The target is an archaeal Cdc6 AAA+ ATPase-type lid domain-containing protein.

Target sequence: MSILGLFQTNGIYLERFSKNQIFDILKFRAERGLRKNVITDKIIEEIAEIAFTVGDIRYGINLLWKSAKISESKELSYISSECIKEADGKIINSKIQEY

Starting antibody Fv, with heavy (H:) and light (L:) chains each numbered sequentially: VH: EVQLQESGPSLVKPSQTLSLTCSVTGDVELADSWSWIRKFPGNKLEYMGYISFRGTTDYHPSLKSRISITRDTSKNQHYLQLSSVTTEDTATYYCANFRLEYWGEGTLVTVSA VL: DIVLTQSPATLSVTPGDSVSLSCRASQSVSVNLHWYQQKSHESPRLLIKYASQSVSGIPSRFSGSGSGTDFTLSINSVETEDFGMYFCQQSLQDPLTFGGGTKLEIK

None of these binders has been made or assayed; all structures and binding effects are predictions.

## Mutant 1

Here H:Val28 to Ile and L:Leu92 to Asn lower predicted binding relative to the starting design, our first reference. Neither residue at H:28 makes a lasting contact. In CDR-L3, L:Leu92 rests against the target's Glu82, Lys85 and Glu86, whereas Asn forms a backbone hydrogen bond to Gln21 in a shifted pose. The lost nonpolar packing is the likely cost.

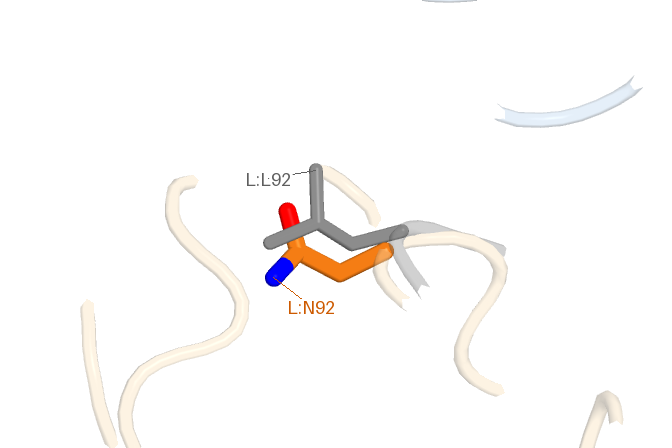
L:Leu92 to Asn, old binder overlaid on the new pose, with old side chain gray, new orange, and target residues (blue elsewhere) too distant to draw. Dashes in these pictures mark polar contacts in a single prediction; the text counts only contacts that most of the models share.

## Mutant 2

Computed for H:Asp27 to Gln, H:Asp32 to Arg, L:Val31 to Gln and L:Gln53 to Leu: much weaker binding. No reliable pose emerges. In CDR-H1, H:Asp32 normally forms a salt bridge with the target's Lys19, so Arg may turn attraction into repulsion. L:Val31's packing against Gly89 and Asn93 may also suffer.

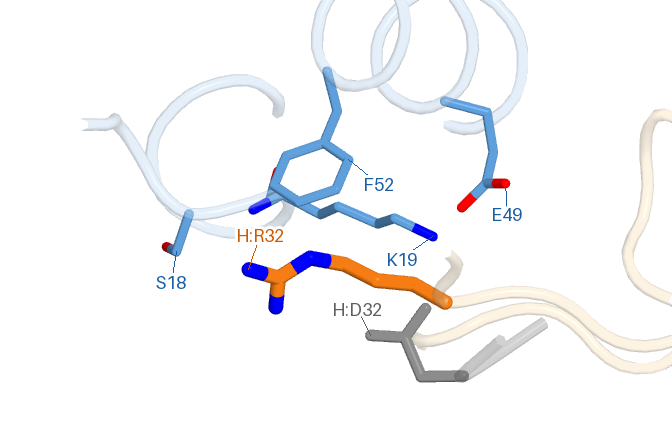
H:Asp32 to Arg, overlaid on the reference pose, with target Ser18, Lys19, Glu49 and Phe52.

## Mutant 3

Combining H:Leu30 to Arg, H:Tyr50 to Asn, H:Glu101 to Asp and L:Ser52 to Thr is predicted to reduce affinity compared with the reference. The original residues only graze the target. Afterwards the pose shifts, and of the four only H:Asn50 brushes it, at Lys19. Such faint contacts do not explain the loss.

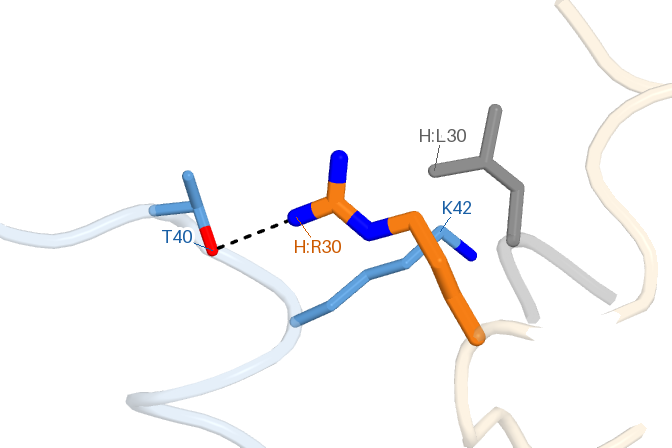
H:Leu30 to Arg, old binder overlaid on the new pose, with target Thr40 and Lys42.

## Mutant 4

As a result of H:Phe98 to Arg, H:Arg99 to Pro, L:Asn32 to Gln and L:Leu92 to Phe, predicted affinity increases. This becomes the reference.

The pose shifts. In CDR-H3, H:Arg98 lies against the target's Glu49 as Phe did, now with a complementary charge, while H:Pro99 gives up packing against Thr53. The longer L:Gln32 keeps a hydrogen bond to the Lys85 backbone and adds packing there. L:Phe92 covers Glu82 and Lys85, whose aliphatic stems can suit a ring. The four mutations share the credit.

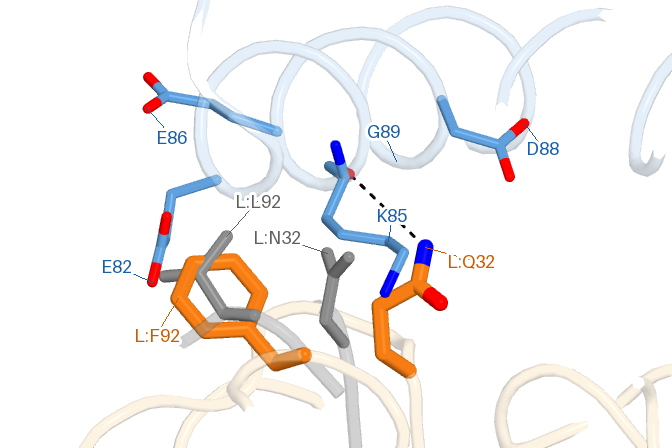
L:Leu92 to Phe and L:Asn32 to Gln, with target Glu82, Lys85, Glu86, Asp88 and Gly89.

## Mutant 5

Here L:Gln32 to His, L:Gln53 to Asn, L:Ser91 to Arg and L:Phe92 to Ile sharply lower predicted binding. Positions L:32, L:91 and L:92 all leave the target's Lys85, and the antibody docks differently, around Gln21, Asp24 and Ile25. A new salt bridge from L:Arg91 to Asp24 apparently cannot compensate.

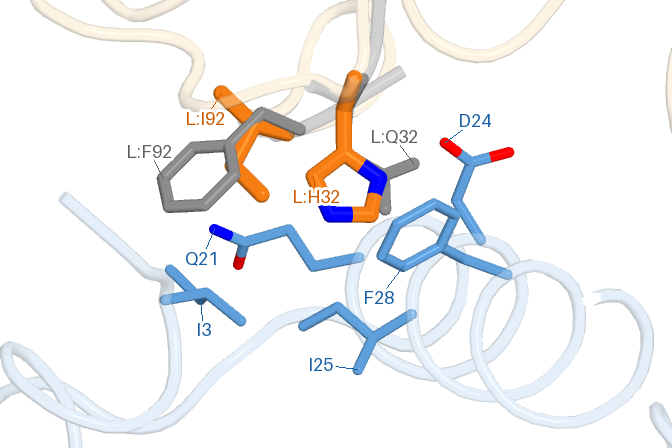
L:Gln32 to His and L:Phe92 to Ile, old binder overlaid on the new pose, with target Gln21, Asp24, Ile25 and Phe28.

## Mutant 6

Computed for H:Tyr50 to Phe, H:Ser52 to Glu, H:Arg98 to Lys and L:Gln53 to Lys: far weaker binding. In CDR-H2, H:Ser52 hydrogen-bonds to the target's Glu45. Glu instead puts two negative charges together, a plausible main cause. H:Lys98 also retains only slight contact with Glu49.

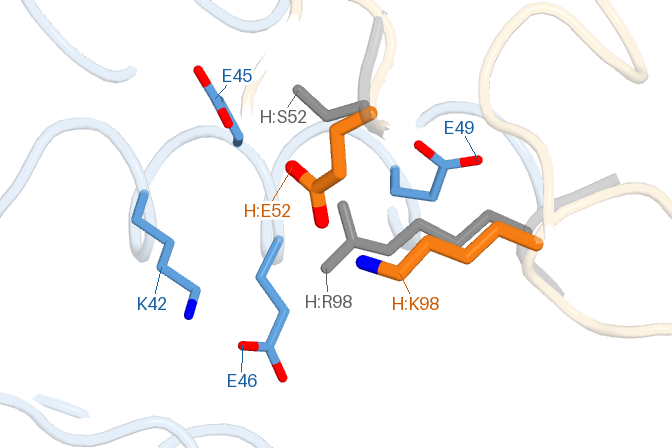
H:Ser52 to Glu and H:Arg98 to Lys, with target Lys42, Glu45, Glu46 and Glu49.

## Mutant 7

H:Thr56 to Ser with L:Phe92 to Leu, compared with the reference, is predicted to reduce affinity. In CDR-H2, Ser keeps the hydrogen bond to the target's Glu45 but, lacking the methyl group, stops packing against Lys42. L:Leu92 still meets Glu82 and Lys85, with a smaller side chain. Either trimming could be responsible.

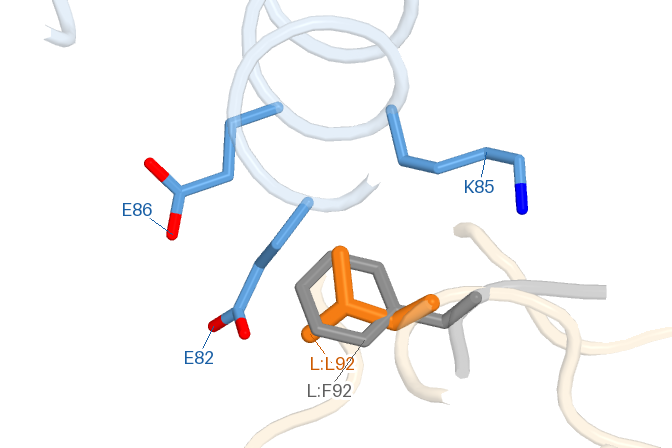
L:Phe92 to Leu, with target Glu82, Lys85 and Glu86.

## Mutant 8

As a result of H:Glu29 to Ser, H:Leu30 to Trp, H:Phe53 to Ala and L:Tyr50 to Met, modelled affinity decreases. The CDR-H2 ring of H:Phe53 nestles among the target's Lys19, Asn20, Phe23 and Glu45, while Ala merely grazes Asn20. The pose shifts, and H:Asp32 loses its salt bridge. New packing by H:Trp30 and L:Met50 seems insufficient to offset this.

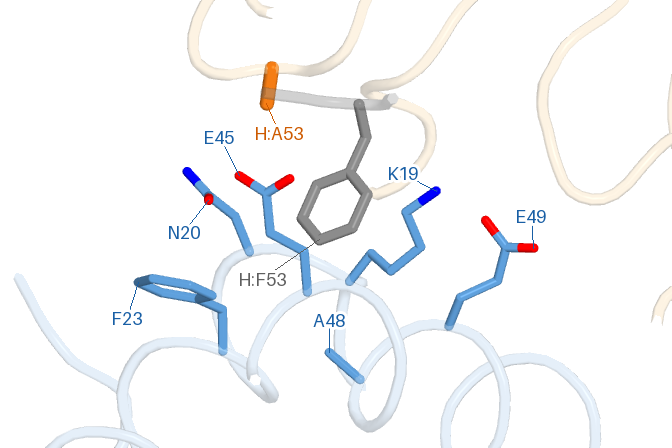
H:Phe53 to Ala, with target Lys19, Asn20, Phe23, Glu45, Ala48 and Glu49.

## Mutant 9

Here two reversions, H:Arg98 to Phe and L:Phe92 to Leu, lower predicted binding. H:Phe98 scarcely reaches the target's Glu49, and L:Leu92 keeps Glu82 but loses Lys85. Mutant 7 also carries this Leu, which suggests that L:92 prefers Phe, although neither mutant isolates it.

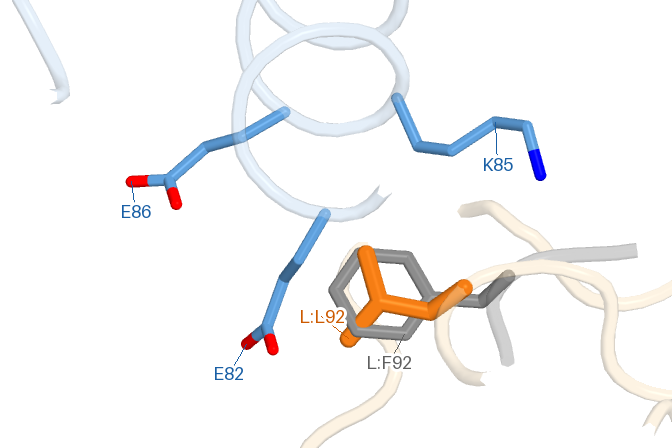
L:Phe92 to Leu beside target Glu82, Lys85 and Glu86.

## Mutant 10

Computed for H:Glu29 to Met, H:Leu30 to Met, H:Asp32 to Gln and H:Arg54 to Tyr: much weaker binding. The antibody cannot be placed with confidence. In the reference, H:Asp32 pairs with the target's Lys19, and H:Arg54 in CDR-H2 pairs with Glu45 while leaning on Phe23. Removing both charges may unsettle the heavy chain's hold.

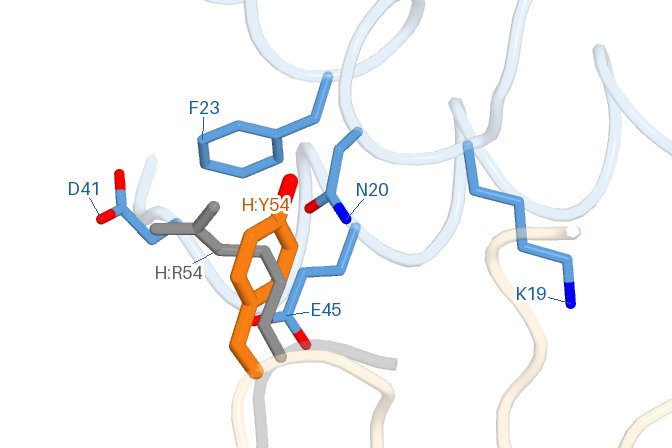
H:Arg54 to Tyr, overlaid on the reference pose, with target Lys19, Asn20, Phe23, Asp41 and Glu45.

## Mutant 11

H:Leu30 to Lys with H:Asp32 to Ser, compared with the reference, is predicted to enhance affinity. Both CDR-H1 mutations enter the new reference.

H:Ser32 replaces the salt bridge to the target's Lys19 with a hydrogen bond, and H:Lys30, like Leu, makes only glancing contact. The gains appear nearby: H:Glu29 hydrogen-bonds to the Lys19 backbone, H:Phe53 reaches Ala48, and H:Arg54 adds a salt bridge to Asp41. Giving up one ion pair may let neighbouring residues settle better.

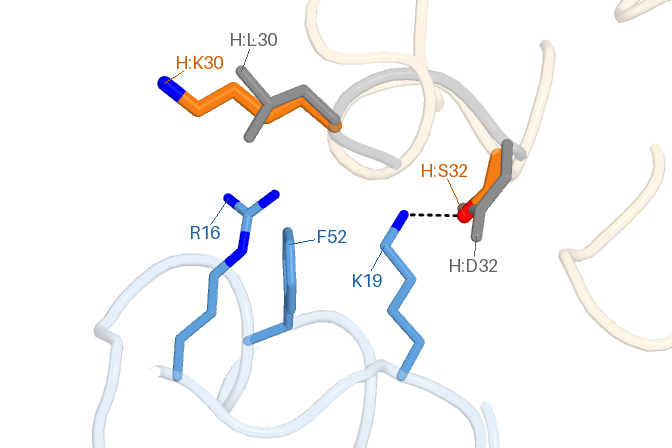
H:Leu30 to Lys and H:Asp32 to Ser, with target Arg16, Lys19 and Phe52.

## Mutant 12

After L:Ser30 to Tyr and L:Val55 to Met, predicted affinity roughly holds, and the reference stays. In CDR-L1, Tyr lies against the target's Glu86, where Ser only skimmed Lys85 and Gly89. However, L:Val31 loses its packing against Ile92, perhaps cancelling the gain. L:55 has no stable contact either way.

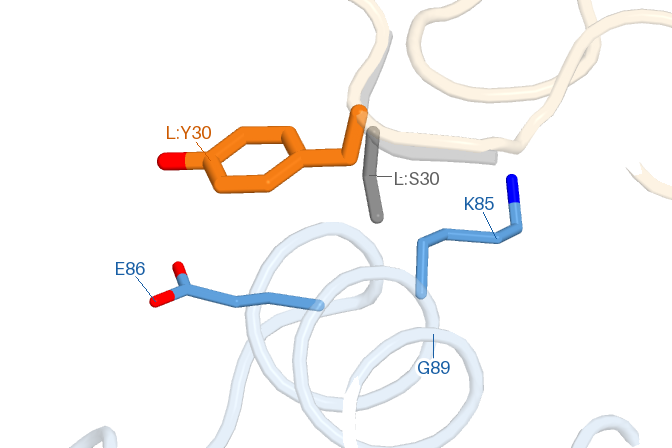
L:Ser30 to Tyr, with target Lys85, Glu86 and Gly89.

## Mutant 13

Here H:Ser52 to His, H:Arg54 to Lys, H:Asp58 to Ser and L:Val31 to Leu greatly lower predicted binding. The three original CDR-H2 residues engage the target's Asp41, Lys42 and Glu45. His may crowd Glu45, and Lys may span two carboxylates less well than Arg, but the mutant has no trustworthy pose to confirm this.

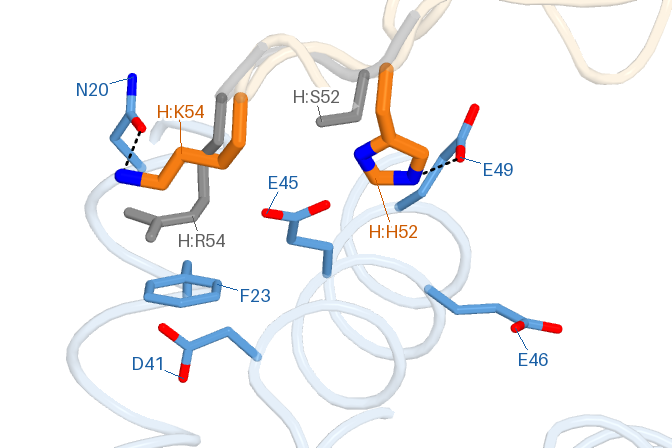
H:Arg54 to Lys and H:Ser52 to His, with target Phe23, Asp41, Glu45 and Glu49.

## Mutant 14

Computed for H:Asp58 to Gly and H:Arg98 to Ile: essentially unaltered binding. Neither is kept. Salt bridges to the target's Lys42 and Glu46 disappear, while H:Ile98 still packs against Glu49. These bridges may be worth little, or their loss may be balanced because L:Asp94 no longer sits near the like-charged Glu46.

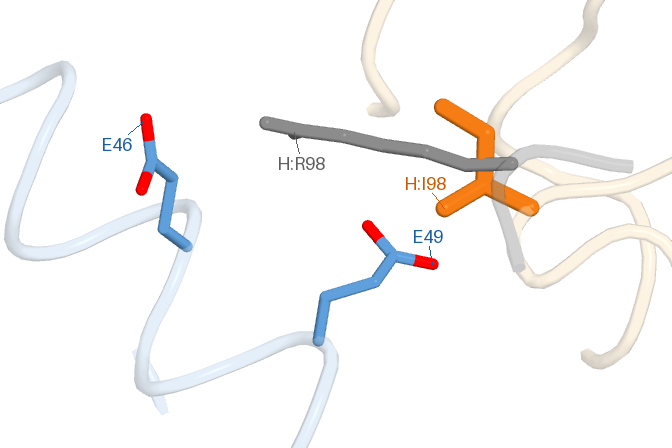
H:Arg98 to Ile, with target Glu46 and Glu49.

## Mutant 15

Together, H:Glu29 to Pro, H:Arg98 to Tyr, H:Pro99 to Arg and L:Ser30 to Arg are predicted to reduce affinity severely compared with the reference. H:Glu29 contacts the target's Ser18 and Phe52 and hydrogen-bonds to Lys19. Pro, which has no backbone NH, keeps none of this, and H:Tyr98 loses the Glu46 salt bridge. The pose shifts, and new bonds from H:Arg99 and L:Arg30 seem too little to compensate.

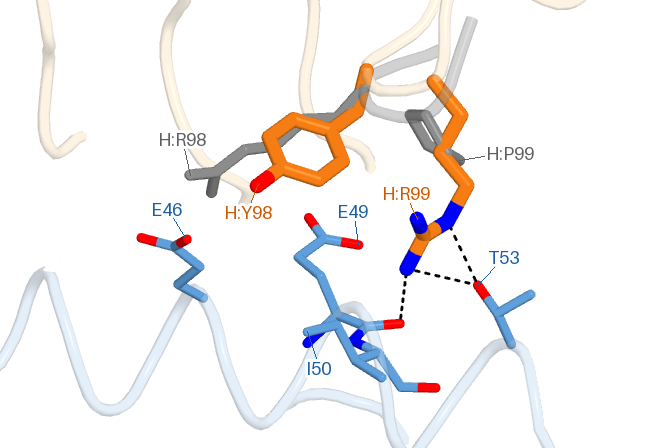
H:Arg98 to Tyr and H:Pro99 to Arg, with target Glu46, Glu49, Ile50 and Thr53.

## Mutant 16

As a result of H:Trp34 to Leu, L:Ser30 to Tyr, L:Ser54 to Arg and L:Gln93 to Arg, predicted affinity increases. All four are kept.

In CDR-L3, L:Arg93 forms a salt bridge with the target's Glu82, which Gln only brushed. L:Tyr30 packs against Glu86 and hydrogen-bonds to it. Since the same Tyr brings no net gain in mutant 12, L:Arg93 is a likely contributor. H:Leu34 and L:Arg54 make no persistent contact but could act indirectly.

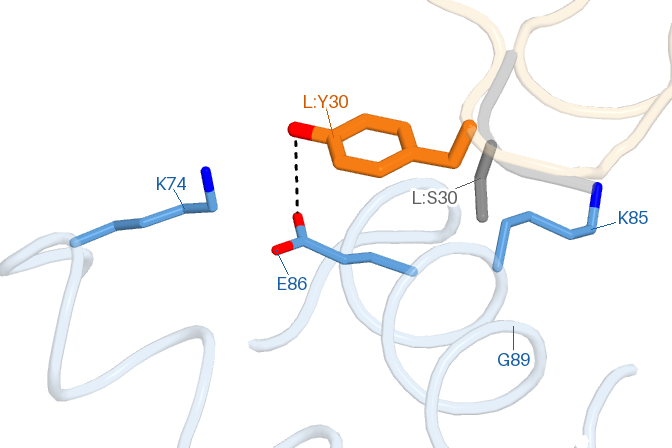
L:Ser30 to Tyr, with target Lys74, Lys85, Glu86 and Gly89.

## What the target wants

The best design is mutant 16, which also carries the mutations of mutants 4 and 11 and is predicted to bind far better than the start.

Final sequence: VH: EVQLQESGPSLVKPSQTLSLTCSVTGDVEKASSLSWIRKFPGNKLEYMGYISFRGTTDYHPSLKSRISITRDTSKNQHYLQLSSVTTEDTATYYCANRPLEYWGEGTLVTVSA VL: DIVLTQSPATLSVTPGDSVSLSCRASQSVYVQLHWYQQKSHESPRLLIKYASQRVSGIPSRFSGSGSGTDFTLSINSVETEDFGMYFCQQSFRDPLTFGGGTKLEIK

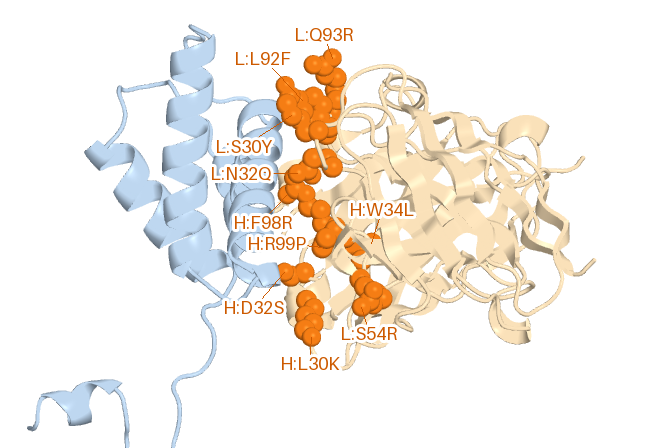
The final complex, target pale blue and binder pale orange, with side chains that differ from the start as orange spheres.

The predictions favor keeping the core of CDR-H2: small hydroxyl side chains at H:52 and H:56 for the target's Glu45, an aromatic ring at H:53 between Lys19, Phe23 and Ala48, and Arg at H:54 spanning Asp41 and Glu45. Around Lys19, they favor hydrogen bonds from H:Glu29 and H:Ser32, alongside H:Lys30. Position H:98 appears to need packing against Glu49 more than a charge.

In the light chain, they favor L:Gln32, L:Ser91 and an aromatic L:Phe92 around the target's Lys85, with L:Arg93 and L:Tyr30 meeting the acidic Glu82 and Glu86.

They disfavor like charges facing Lys19 or Glu45, smaller side chains at H:53 or L:92, Pro at H:29, and replacement of H:Arg54. Because every mutant combines several mutations, each of these preferences remains an inference.